# Fitting a helical minibinder to a DinB-like domain

The site on this bacterial DinB-like domain-containing protein posed a problem of mixed chemistry. Its largely helical surface interleaved phenylalanine, methionine and aliphatic side chains with charged and polar ones. A binder had to cover the greasy patches while leaving the polar groups either a partner or access to water.

Target sequence: MSLGEGDAFGLGDNLVDNDRSPDRRKGGRLMDTAREFLRHTLATLAYRGGKIIKDVPDDFATFRAGNGVRTPIELLAHLGDLVEWSSNMAQGNPAWNPAAPSTWSEDSERFFSALKHFDEYLGSDGAIGAPIERLFQGPLADALTHLGQLVMLRRIAGAPMRSENYYKASVETGRVGPDQNAPQYEFD

Starting minibinder, 63 residues: GLTPEEYYQGWEEAREEFHQQLREIFEENDDDDDDDDDLEERLMMMMQAFMEFDQAVEDLFAN

Structure prediction before any mutation:
Amino acid sequence: MSLGEGDAFGLGDNLVDNDRSPDRRKGGRLMDTAREFLRHTLATLAYRGGKIIKDVPDDFATFRAGNGVRTPIELLAHLGDLVEWSSNMAQGNPAWNPAAPSTWSEDSERFFSALKHFDEYLGSDGAIGAPIERLFQGPLADALTHLGQLVMLRRIAGAPMRSENYYKASVETGRVGPDQNAPQYEFD
Amino acid sequence: GLTPEEYYQGWEEAREEFHQQLREIFEENDDDDDDDDDLEERLMMMMQAFMEFDQAVEDLFAN
């Protein structure tokens, strides 16, 4: 794994401060890097989420693994809650407005809609009204771990996805909907 | 293989480790003796921590 070599997440060489531009360029480059990191995180959620959500068994939404574990539909609704919360904080209007689960299709649409709206904001000139690191540390990291939980639940329920080398995956910043690049690095 | 309870426990342990790593990365951001605001390095460390979590979850299914 070469994550420490400066091109681990599609952040490319922008993480290395070797820019000889004026001082304003350096400050702008750091904010551009932070904004691109968040957008790439949203694209990662969309890429991994799309694969996990796709082609589930009819009864997966209500599958109960036991031991008080949230069902997949509760997790999917919670993913939407987390993305919306992060988006609200970034827009300077922090608000935690959790929604009850509805159907797999509707909660899937909500998740991707929240990603799209947040990505559109990050792609605009709007100020980010919360520290970037805390947006990741809190809601976005939670969302990433709950995607991992959904992977686990698919495997326990007997409906696994193919493994993939996500370091090499075609995650495309700005592409945050359910239609993602075809996976190129899957394995059995 | 593991029971569902063992998988859930393993996932919980991996998640707790991941959040602990994130907390350590950000623990210094308000101290006067931490004048290194190297955001780019911290962002890379956060993504590395996630990749380690992802690997730990995959390792649960290797048994």
């Amino acid at each position: 794994m070469s994550l420490g070599e400066g091109d681990a997440f599609g952040l490319g060489d922008n993480l290395v401060d070797n820019d000889r531009s004026p001082d304003r360029r350096k400050g702008g480059r750091l904010m551009d890097t932070a904004r691109e990191f968040l957008r790439h995180t949203l694209a990662t959620l969309a890429y991994r989420g799309g694969k996990i959500i796709k082609d589930v068994p009819d009864d997966f939404a209500t599958f109960r693994a036991g031991n008080g574990v949230r069902t997949p539909i509760e997790l999917l609704a919670h993913l939407g809650d987390l993305v919306e919360w992060s988006s609200n904080m970034a827009q300077g209007n922090p608000a935690w407005n959790p929604a009850a689960p509805s159907t797999w299709s509707e909660d899937s649409e909500r998740f991707f809609s929240a990603l799209k709206h947040f990505d559109e904001y990050l792609g605009s000139d709007g100020a980010i009204g919360a520290p970037i690191e805390r947006l990741f540390q809190g809601p976005l990291a939670d969302a990433l771990t709950h995607l991992g939980q959904l992977v686990m639940l698919r495997r326990i329920a007997g409906a696994p996805m193919r493994s993939e080398n996500y370091y090499k995956a075609s995650v495309e910043t700005g592409r945050v909907g359910p239609d993602q690049n075809a996976p190129q690095y899957e394995f059995d | 293989g593991l029971t569902p309870e063992e998988y859930y426990q393993g996932w919980e342990e991996a998640r707790e480790e991941f959040h602990q790593q994130l907390r350590e990365i950000f623990e210094e951001n308000d101290d006067d003796d931490d004048d290194d605001d190297d955001l780019e390095e911290r962002l890379m460390m956060m993504m590395q921590a996630f990749m380690e979590f992802d690997q730990a979850v995959e390792d649960l299914f290797a048994n």

All structures and effects on binding described here came from computational prediction, not from experiments at the bench. Each candidate was made from the incumbent, the best design up to that point, and compared with it. Substitutions were always in the binder, and target residues are identified as such.

## The face of the first helix

The first candidate carried Leu22→Val, at a first-helix leucine that rested against target Phe136. The predicted verdict on binding: worsened. No reliable bound arrangement emerged, so the valine's contacts were unknown. Valine is shorter than leucine and less comfortable in a helix, and either property might have contributed.

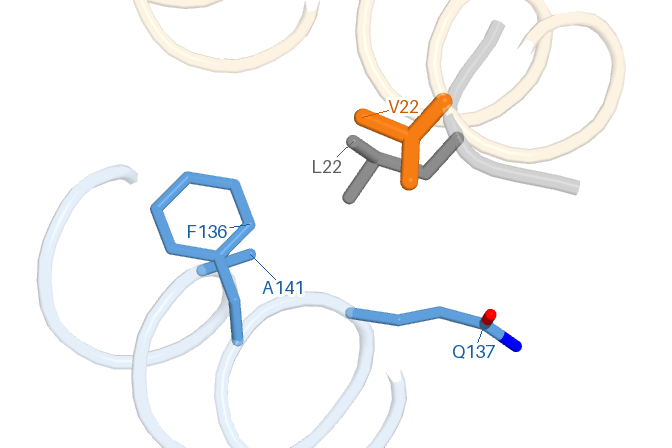
Leu22→Val near target Phe136, Gln137 and Ala141, with the old side chain in gray, the new one in orange and target residues in blue. Throughout, dashed lines are the polar contacts of just the one model drawn; a bond that most other predictions lack is treated as absent in the text.

Trp11→Phe replaced an indole that hydrogen-bonded to the backbone of target Thr145 and lay against that residue, His146, Gln149 and Met152. This variant's modelled binding was stronger than that of the starting design, and it became the incumbent. The phenyl ring sat on target Gly148, Gln149 and Met152 without the hydrogen bond, while binder Leu39 lost touch with target Glu133. A glycine leaves a shallow hollow on a helix, which the smaller ring may have fitted more neatly.

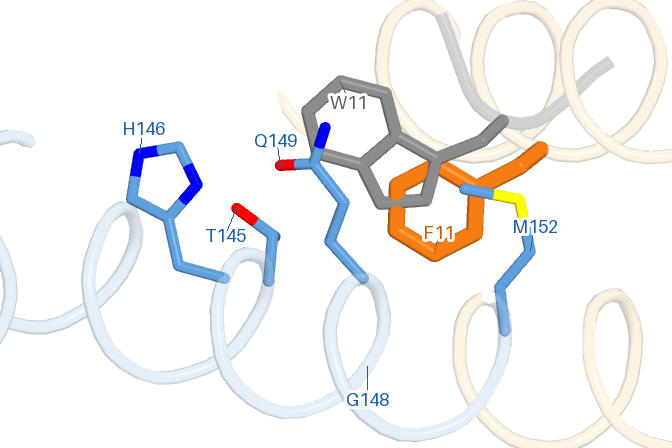
Trp11→Phe beside target Thr145, His146, Gly148, Gln149 and Met152.

Farther along the helix, Phe26→Trp enlarged a ring that contacted target Glu133 and Gln137. The substitution was predicted to leave complex formation about unaffected, and it was not kept. Tryptophan retained only the Glu133 contact, suggesting that its extra area found nothing useful to cover.

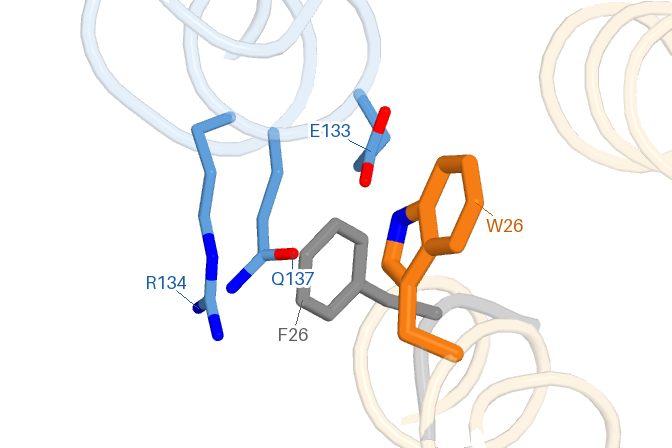
Phe26→Trp with target Glu133, Arg134 and Gln137.

## Polar and nonpolar contacts across both helices

His19→Gln + Leu39→Ser changed a residue in each helix. The histidine had only grazed target Gln137, Ala141, Asp142 and Thr145, and the leucine had leaned on target Leu30. The variant was predicted to bind far less strongly than the incumbent. It could not be placed on the target with confidence. Losing leucine's nonpolar surface was a plausible cost, but its effect could not be separated from that of replacing the histidine.

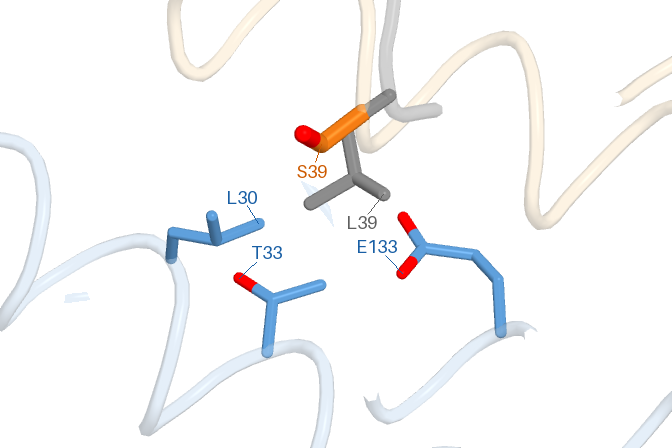
Leu39→Ser, one substitution of the pair, near target Leu30, Thr33 and Glu133.

Phe11→Tyr added a hydroxyl to the ring lying over target Gly148, Gln149 and Met152. In this binder, the substitution reduced predicted binding, so phenylalanine stayed. Tyrosine kept those contacts, reached target Thr145 and hydrogen-bonded to the backbone of Thr145 and Gln149. Those bonds perhaps failed to repay the cost of stripping water from the hydroxyl, a reading that also fitted tryptophan and its polar ring nitrogen.

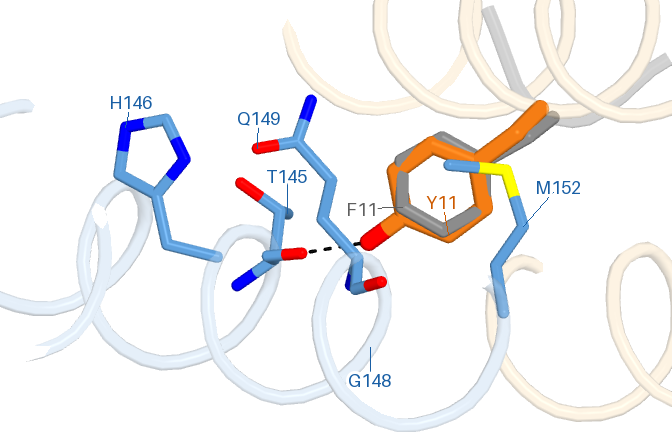
Phe11→Tyr among target Thr145, His146, Gly148, Gln149 and Met152.

In Tyr7→Phe + Leu22→Tyr, the outgoing tyrosine had touched target Met152, Arg155 and Ile156, and the leucine target Phe136 and Gln137. As a result of the pair, expected affinity fell sharply. There was no trustworthy model of the complex to inspect. A bulky phenol at position 22 may have crowded the interface, although the missing hydroxyl at position 7 could also have mattered.

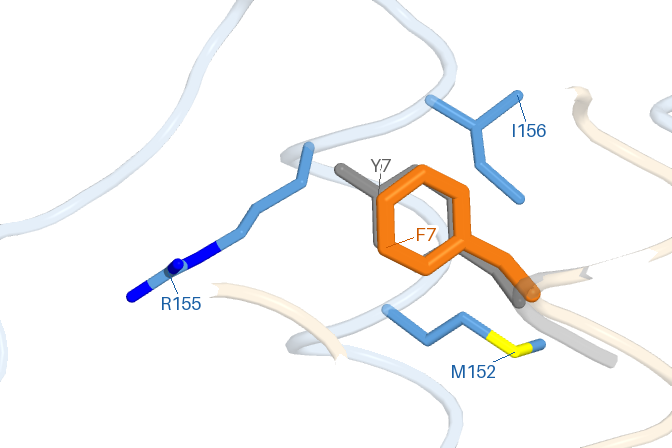
Tyr7→Phe, one substitution of the pair, with target Met152, Arg155 and Ile156.

## Around the start of the second helix

Leu39→Glu put a charge where the binder met target Leu30. The computed verdict was that binding worsened. Glutamate still reached Leu30 but lay close to target Glu133, and binder Tyr7 lost its packing against target Arg155. Repulsion between the carboxylates was the likeliest explanation.

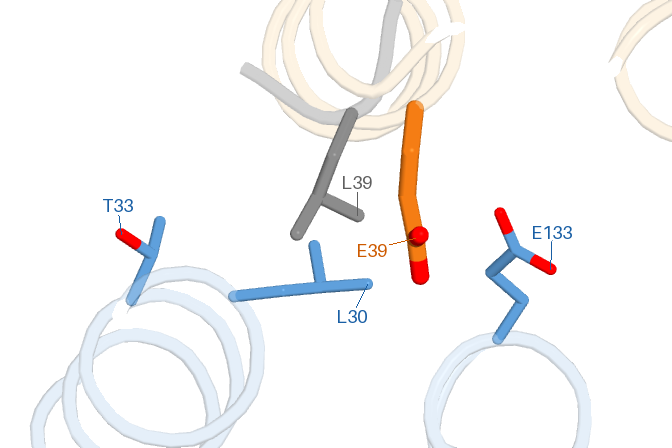
Leu39→Glu near target Leu30, Thr33 and Glu133.

Next came Arg15→Asn + Met47→Ile. The first-helix arginine had formed a salt bridge with target Asp142 and both hydrogen-bonded to and rested on target Thr145, while the second-helix methionine had contacted target Phe37. This variant's predicted binding was weaker than the incumbent's. Asparagine merely brushed Thr145, which binder Phe11 now touched, and isoleucine kept the Phe37 contact. The lost salt bridge was the obvious suspect, though neither substitution was tested alone.

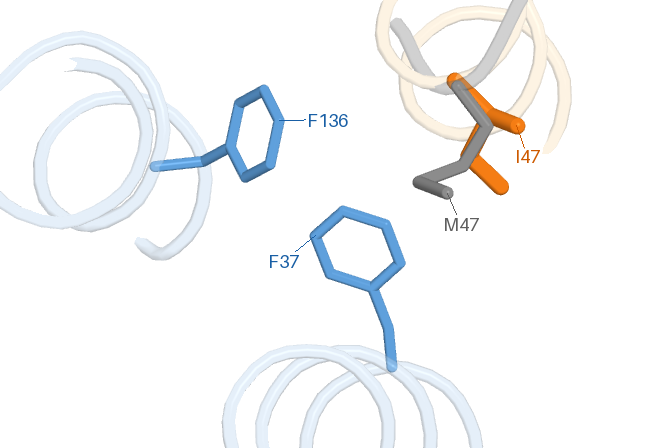
Met47→Ile, one substitution of the pair, beside target Phe37 and Phe136.

Asp37→Gln neutralized a residue in the binder's acidic stretch that had no persistent contact with the target. It likely left complex formation unaffected, according to the model, and aspartate was retained. Glutamine found no lasting partner either, consistent with a position that contributed little in this incumbent.

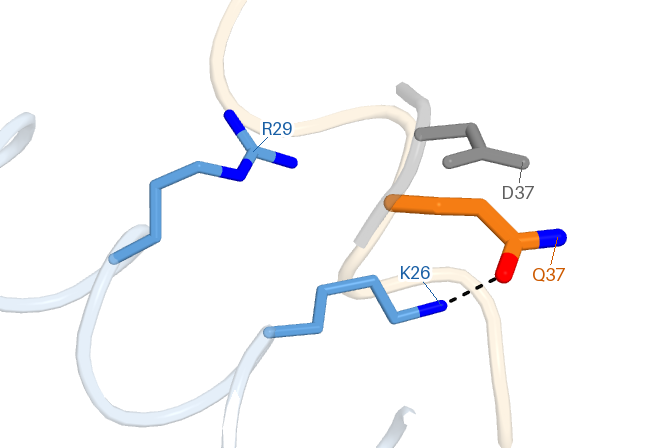
Asp37→Gln with target Lys26 and Arg29.

Asp36→Glu + Leu39→Met lengthened two nearby side chains. The aspartate had touched target Lys26 and paired with target Arg29, and the leucine had sat against target Leu30. The variant was expected to bind less strongly than the incumbent. Glutamate kept the salt bridge but lay along Arg29 instead of Lys26, methionine still met Leu30, and the binder shifted on the target. The added reach may have disturbed its seating, through either substitution or both.

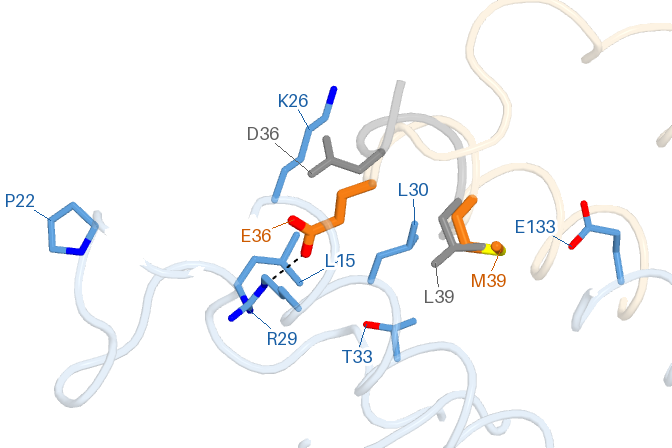
Asp36→Glu + Leu39→Met with target residues including Lys26, Arg29, Leu30 and Glu133.

## The patch around target Glu133 and Phe37

Phe26→Met exchanged the ring against target Glu133 and Gln137 for a flexible thioether chain. In this binder, the substitution greatly boosted predicted binding, and it joined Phe11 in the incumbent. Methionine lay against target Glu133 and Arg134, while binder Met46 lost contact with target Phe37. Since phenylalanine and tryptophan had fared alike, shape seemed more important than size: a pliable chain could probably follow the carbon stems of these charged residues better than a rigid ring.

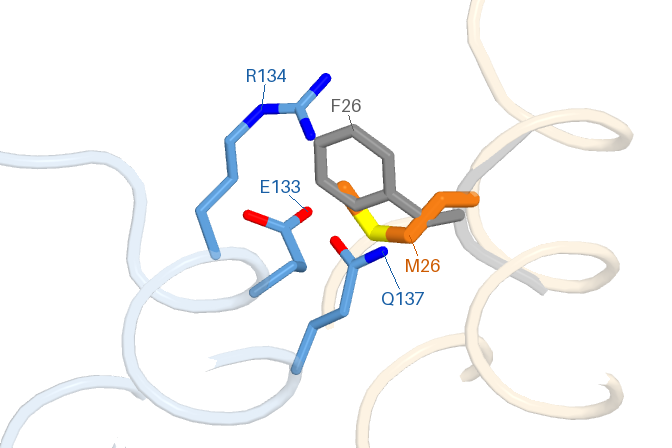
Phe26→Met beside target Glu133, Arg134 and Gln137.

Leu43→Phe placed an aromatic ring where leucine had met target Phe37. As a result, computed affinity decreased. The ring touched target Thr33 and Ala34 as well as Phe37, but a distant hydrogen bond between binder Glu12 and target Gln149 disappeared. The extra bulk may have wedged the surfaces apart despite the broader local contact.

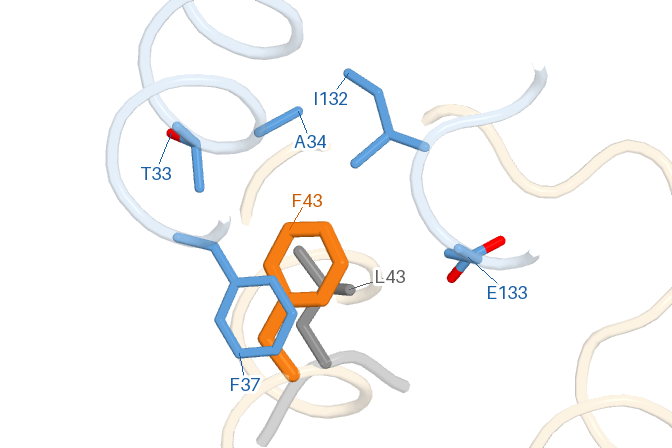
Leu43→Phe among target Thr33, Ala34, Phe37, Ile132 and Glu133.

## The central face and its margin

Met51→Gln made a polar residue of a methionine that only skimmed target Tyr167. The predicted verdict on binding: about steady, with no change of incumbent. Glutamine skimmed the same tyrosine, so there had apparently been little hydrophobic burial to lose.

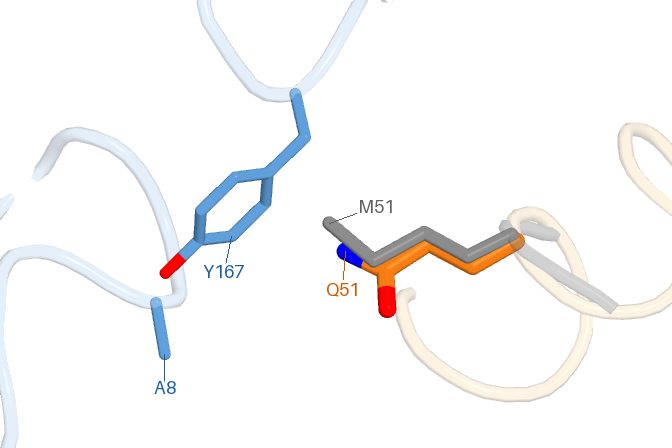
Met51→Gln near target Ala8 and Tyr167.

Phe11→Tyr then returned in the Met26 background, where the phenyl ring still covered target Gly148, Gln149 and Met152. This variant's modelled binding was weaker than the incumbent's. Tyrosine preserved that packing and again hydrogen-bonded to the backbone of target Thr145 and Gln149, while binder Glu58 lost its hydrogen bond to target Ser163. The repeat strengthened the inference that this spot preferred a wholly nonpolar ring.

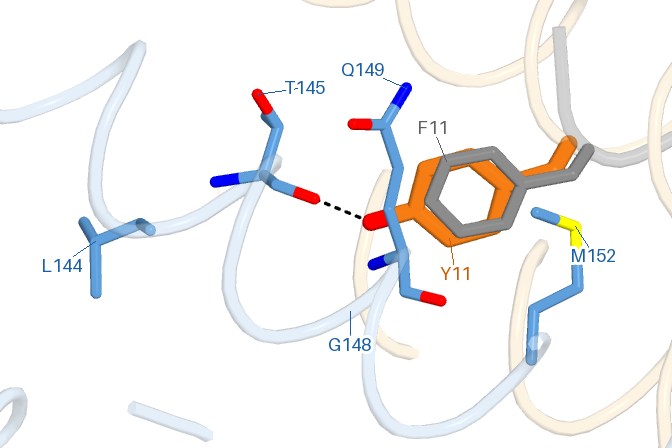
Phe11→Tyr with target Leu144, Thr145, Gly148, Gln149 and Met152.

## The outer edges of the interface

Glu40→Trp + Phe61→Leu altered opposite ends of the second helix. The glutamate had touched and hydrogen-bonded to target Thr33, and the phenylalanine had rested on target Val151, Met152 and Arg155. The pair was predicted to favor complex formation, and both substitutions were carried forward. Tryptophan gave up the hydrogen bond but spanned target Phe9 and Thr33, and leucine kept the old ring's partners. Binder Leu43 also gained contact with target Ala34, while binder Glu12 lost its hydrogen bond to target Gln149. New aromatic packing was a plausible benefit, but so was a trimmer fit at position 61, and the credit could not be divided.

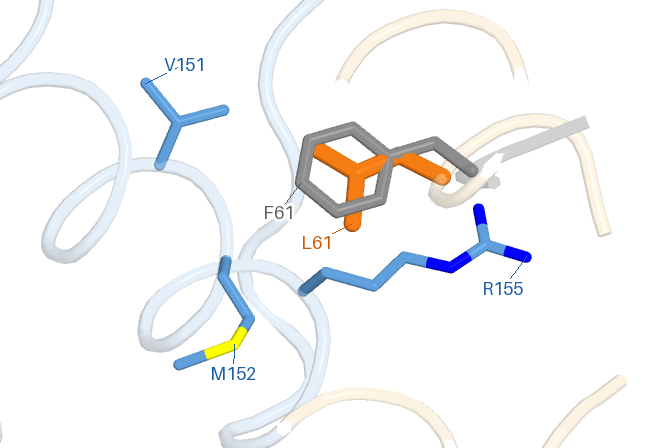
Phe61→Leu, one substitution of the pair, against target Val151, Met152 and Arg155.

Tyr7→Asp + Glu12→Phe followed. The tyrosine had covered target Met152, Arg155 and Ile156 and hydrogen-bonded to Arg155, whereas the glutamate hardly reached target Gln149. The variant was computed to bind less strongly than the incumbent. Aspartate formed a salt bridge with Arg155, and phenylalanine settled on Gln149. Binder Tyr8 picked up target Ala65, Leu153 and Ile156, while binder Leu43 lost target Ala34. The new contacts possibly failed to replace the tyrosine's packing, although position 12 could have shared the blame.

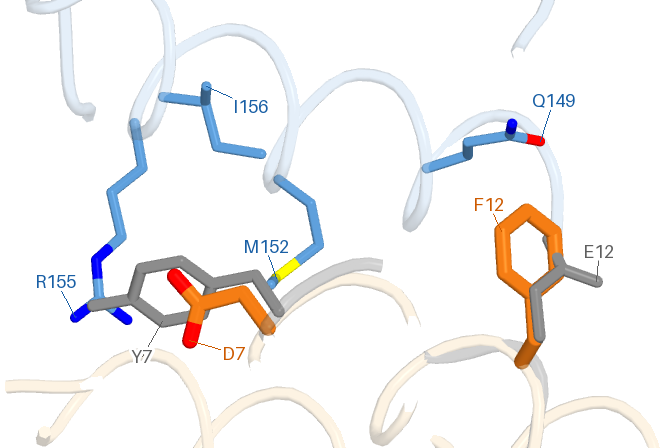
Tyr7→Asp + Glu12→Phe with target Gln149, Met152, Arg155 and Ile156.

Glu58→Asp shortened a side chain that hydrogen-bonded to target Ser163. In this binder, the substitution did not appreciably alter predicted binding and was not adopted. Aspartate made only glancing contact with target Ser163 and Phe187. Elsewhere, binder Met47 gained target Phe136 and binder Leu43 lost target Ala34. The hydrogen bond seemed worth little, as is common where water can compete.

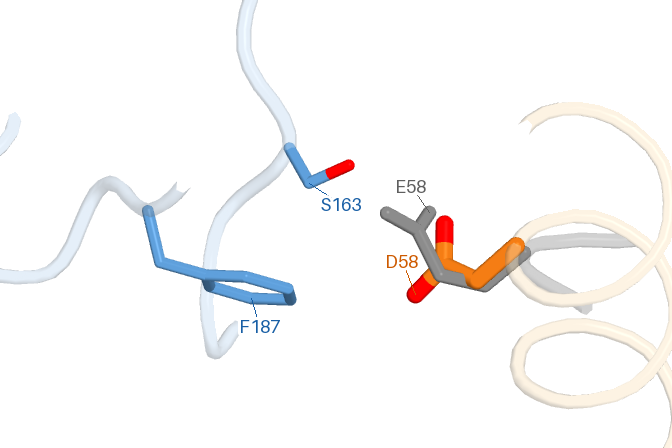
Glu58→Asp near target Ser163 and Phe187.

Pro4→Ala replaced the proline at the start of the first helix, which touched target Ile156. After the change, expected affinity roughly held, and proline stayed. Alanine made the same contact, suggesting that either small nonpolar side chain sufficed.

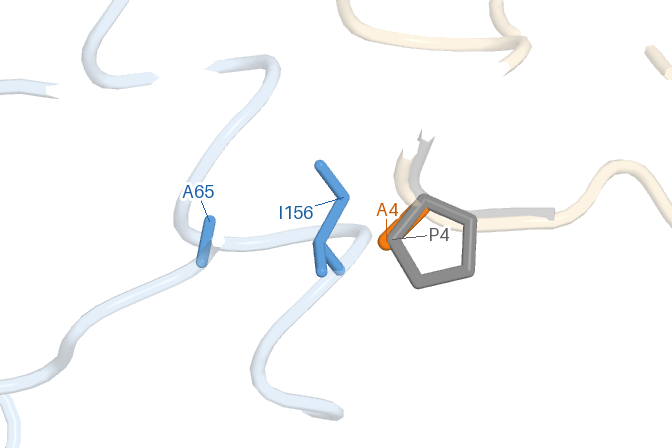
Pro4→Ala beside target Ala65 and Ile156.

## The interface as a whole

The best design combined Trp11→Phe + Phe26→Met + Glu40→Trp + Phe61→Leu. It was predicted to bind far better than the starting design, and its interface was modelled with confidence.

Final sequence: GLTPEEYYQGFEEAREEFHQQLREIMEENDDDDDDDDDLWERLMMMMQAFMEFDQAVEDLLAN

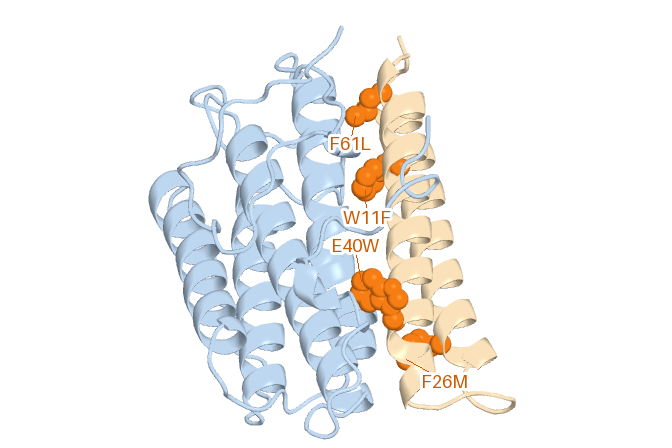
The whole final complex, with the target in pale blue, the binder in pale orange and the side chains that differ from the start as orange spheres.

The predictions favored nonpolar side chains matched to the local shape. The clearest preferences were a plain phenyl ring at binder position 11, over target Gly148 and Met152, and a flexible methionine at 26, along target Glu133 and Arg134. Trp40 and Leu61 were favored as a pair. Leucine fared best among the residues tried at 22, 39 and 43, and the case for keeping Tyr7, Arg15 and His19 rested on paired substitutions.

In the final model, binder Phe18, Met46, Met47, Phe50 and Phe53 supplied further packing around target Phe37, Phe136, Leu144 and Thr145. Binder Asp37, Arg42 and Asp54 formed salt bridges with target Lys26, Glu133 and Arg48, respectively. Of these binder residues, only Asp37 was varied alone, at a stage when it had no steady partner and its replacement made little difference. Positions 4, 51 and 58 likewise tolerated the modest changes tried.

The predictions argued against a hydrogen-bonding ring at binder position 11, a short branched residue at 22, a negative charge at 39 and aromatic bulk at 43. On this surface they favored a comfortable fit over simply adding contacts or hydrogen bonds.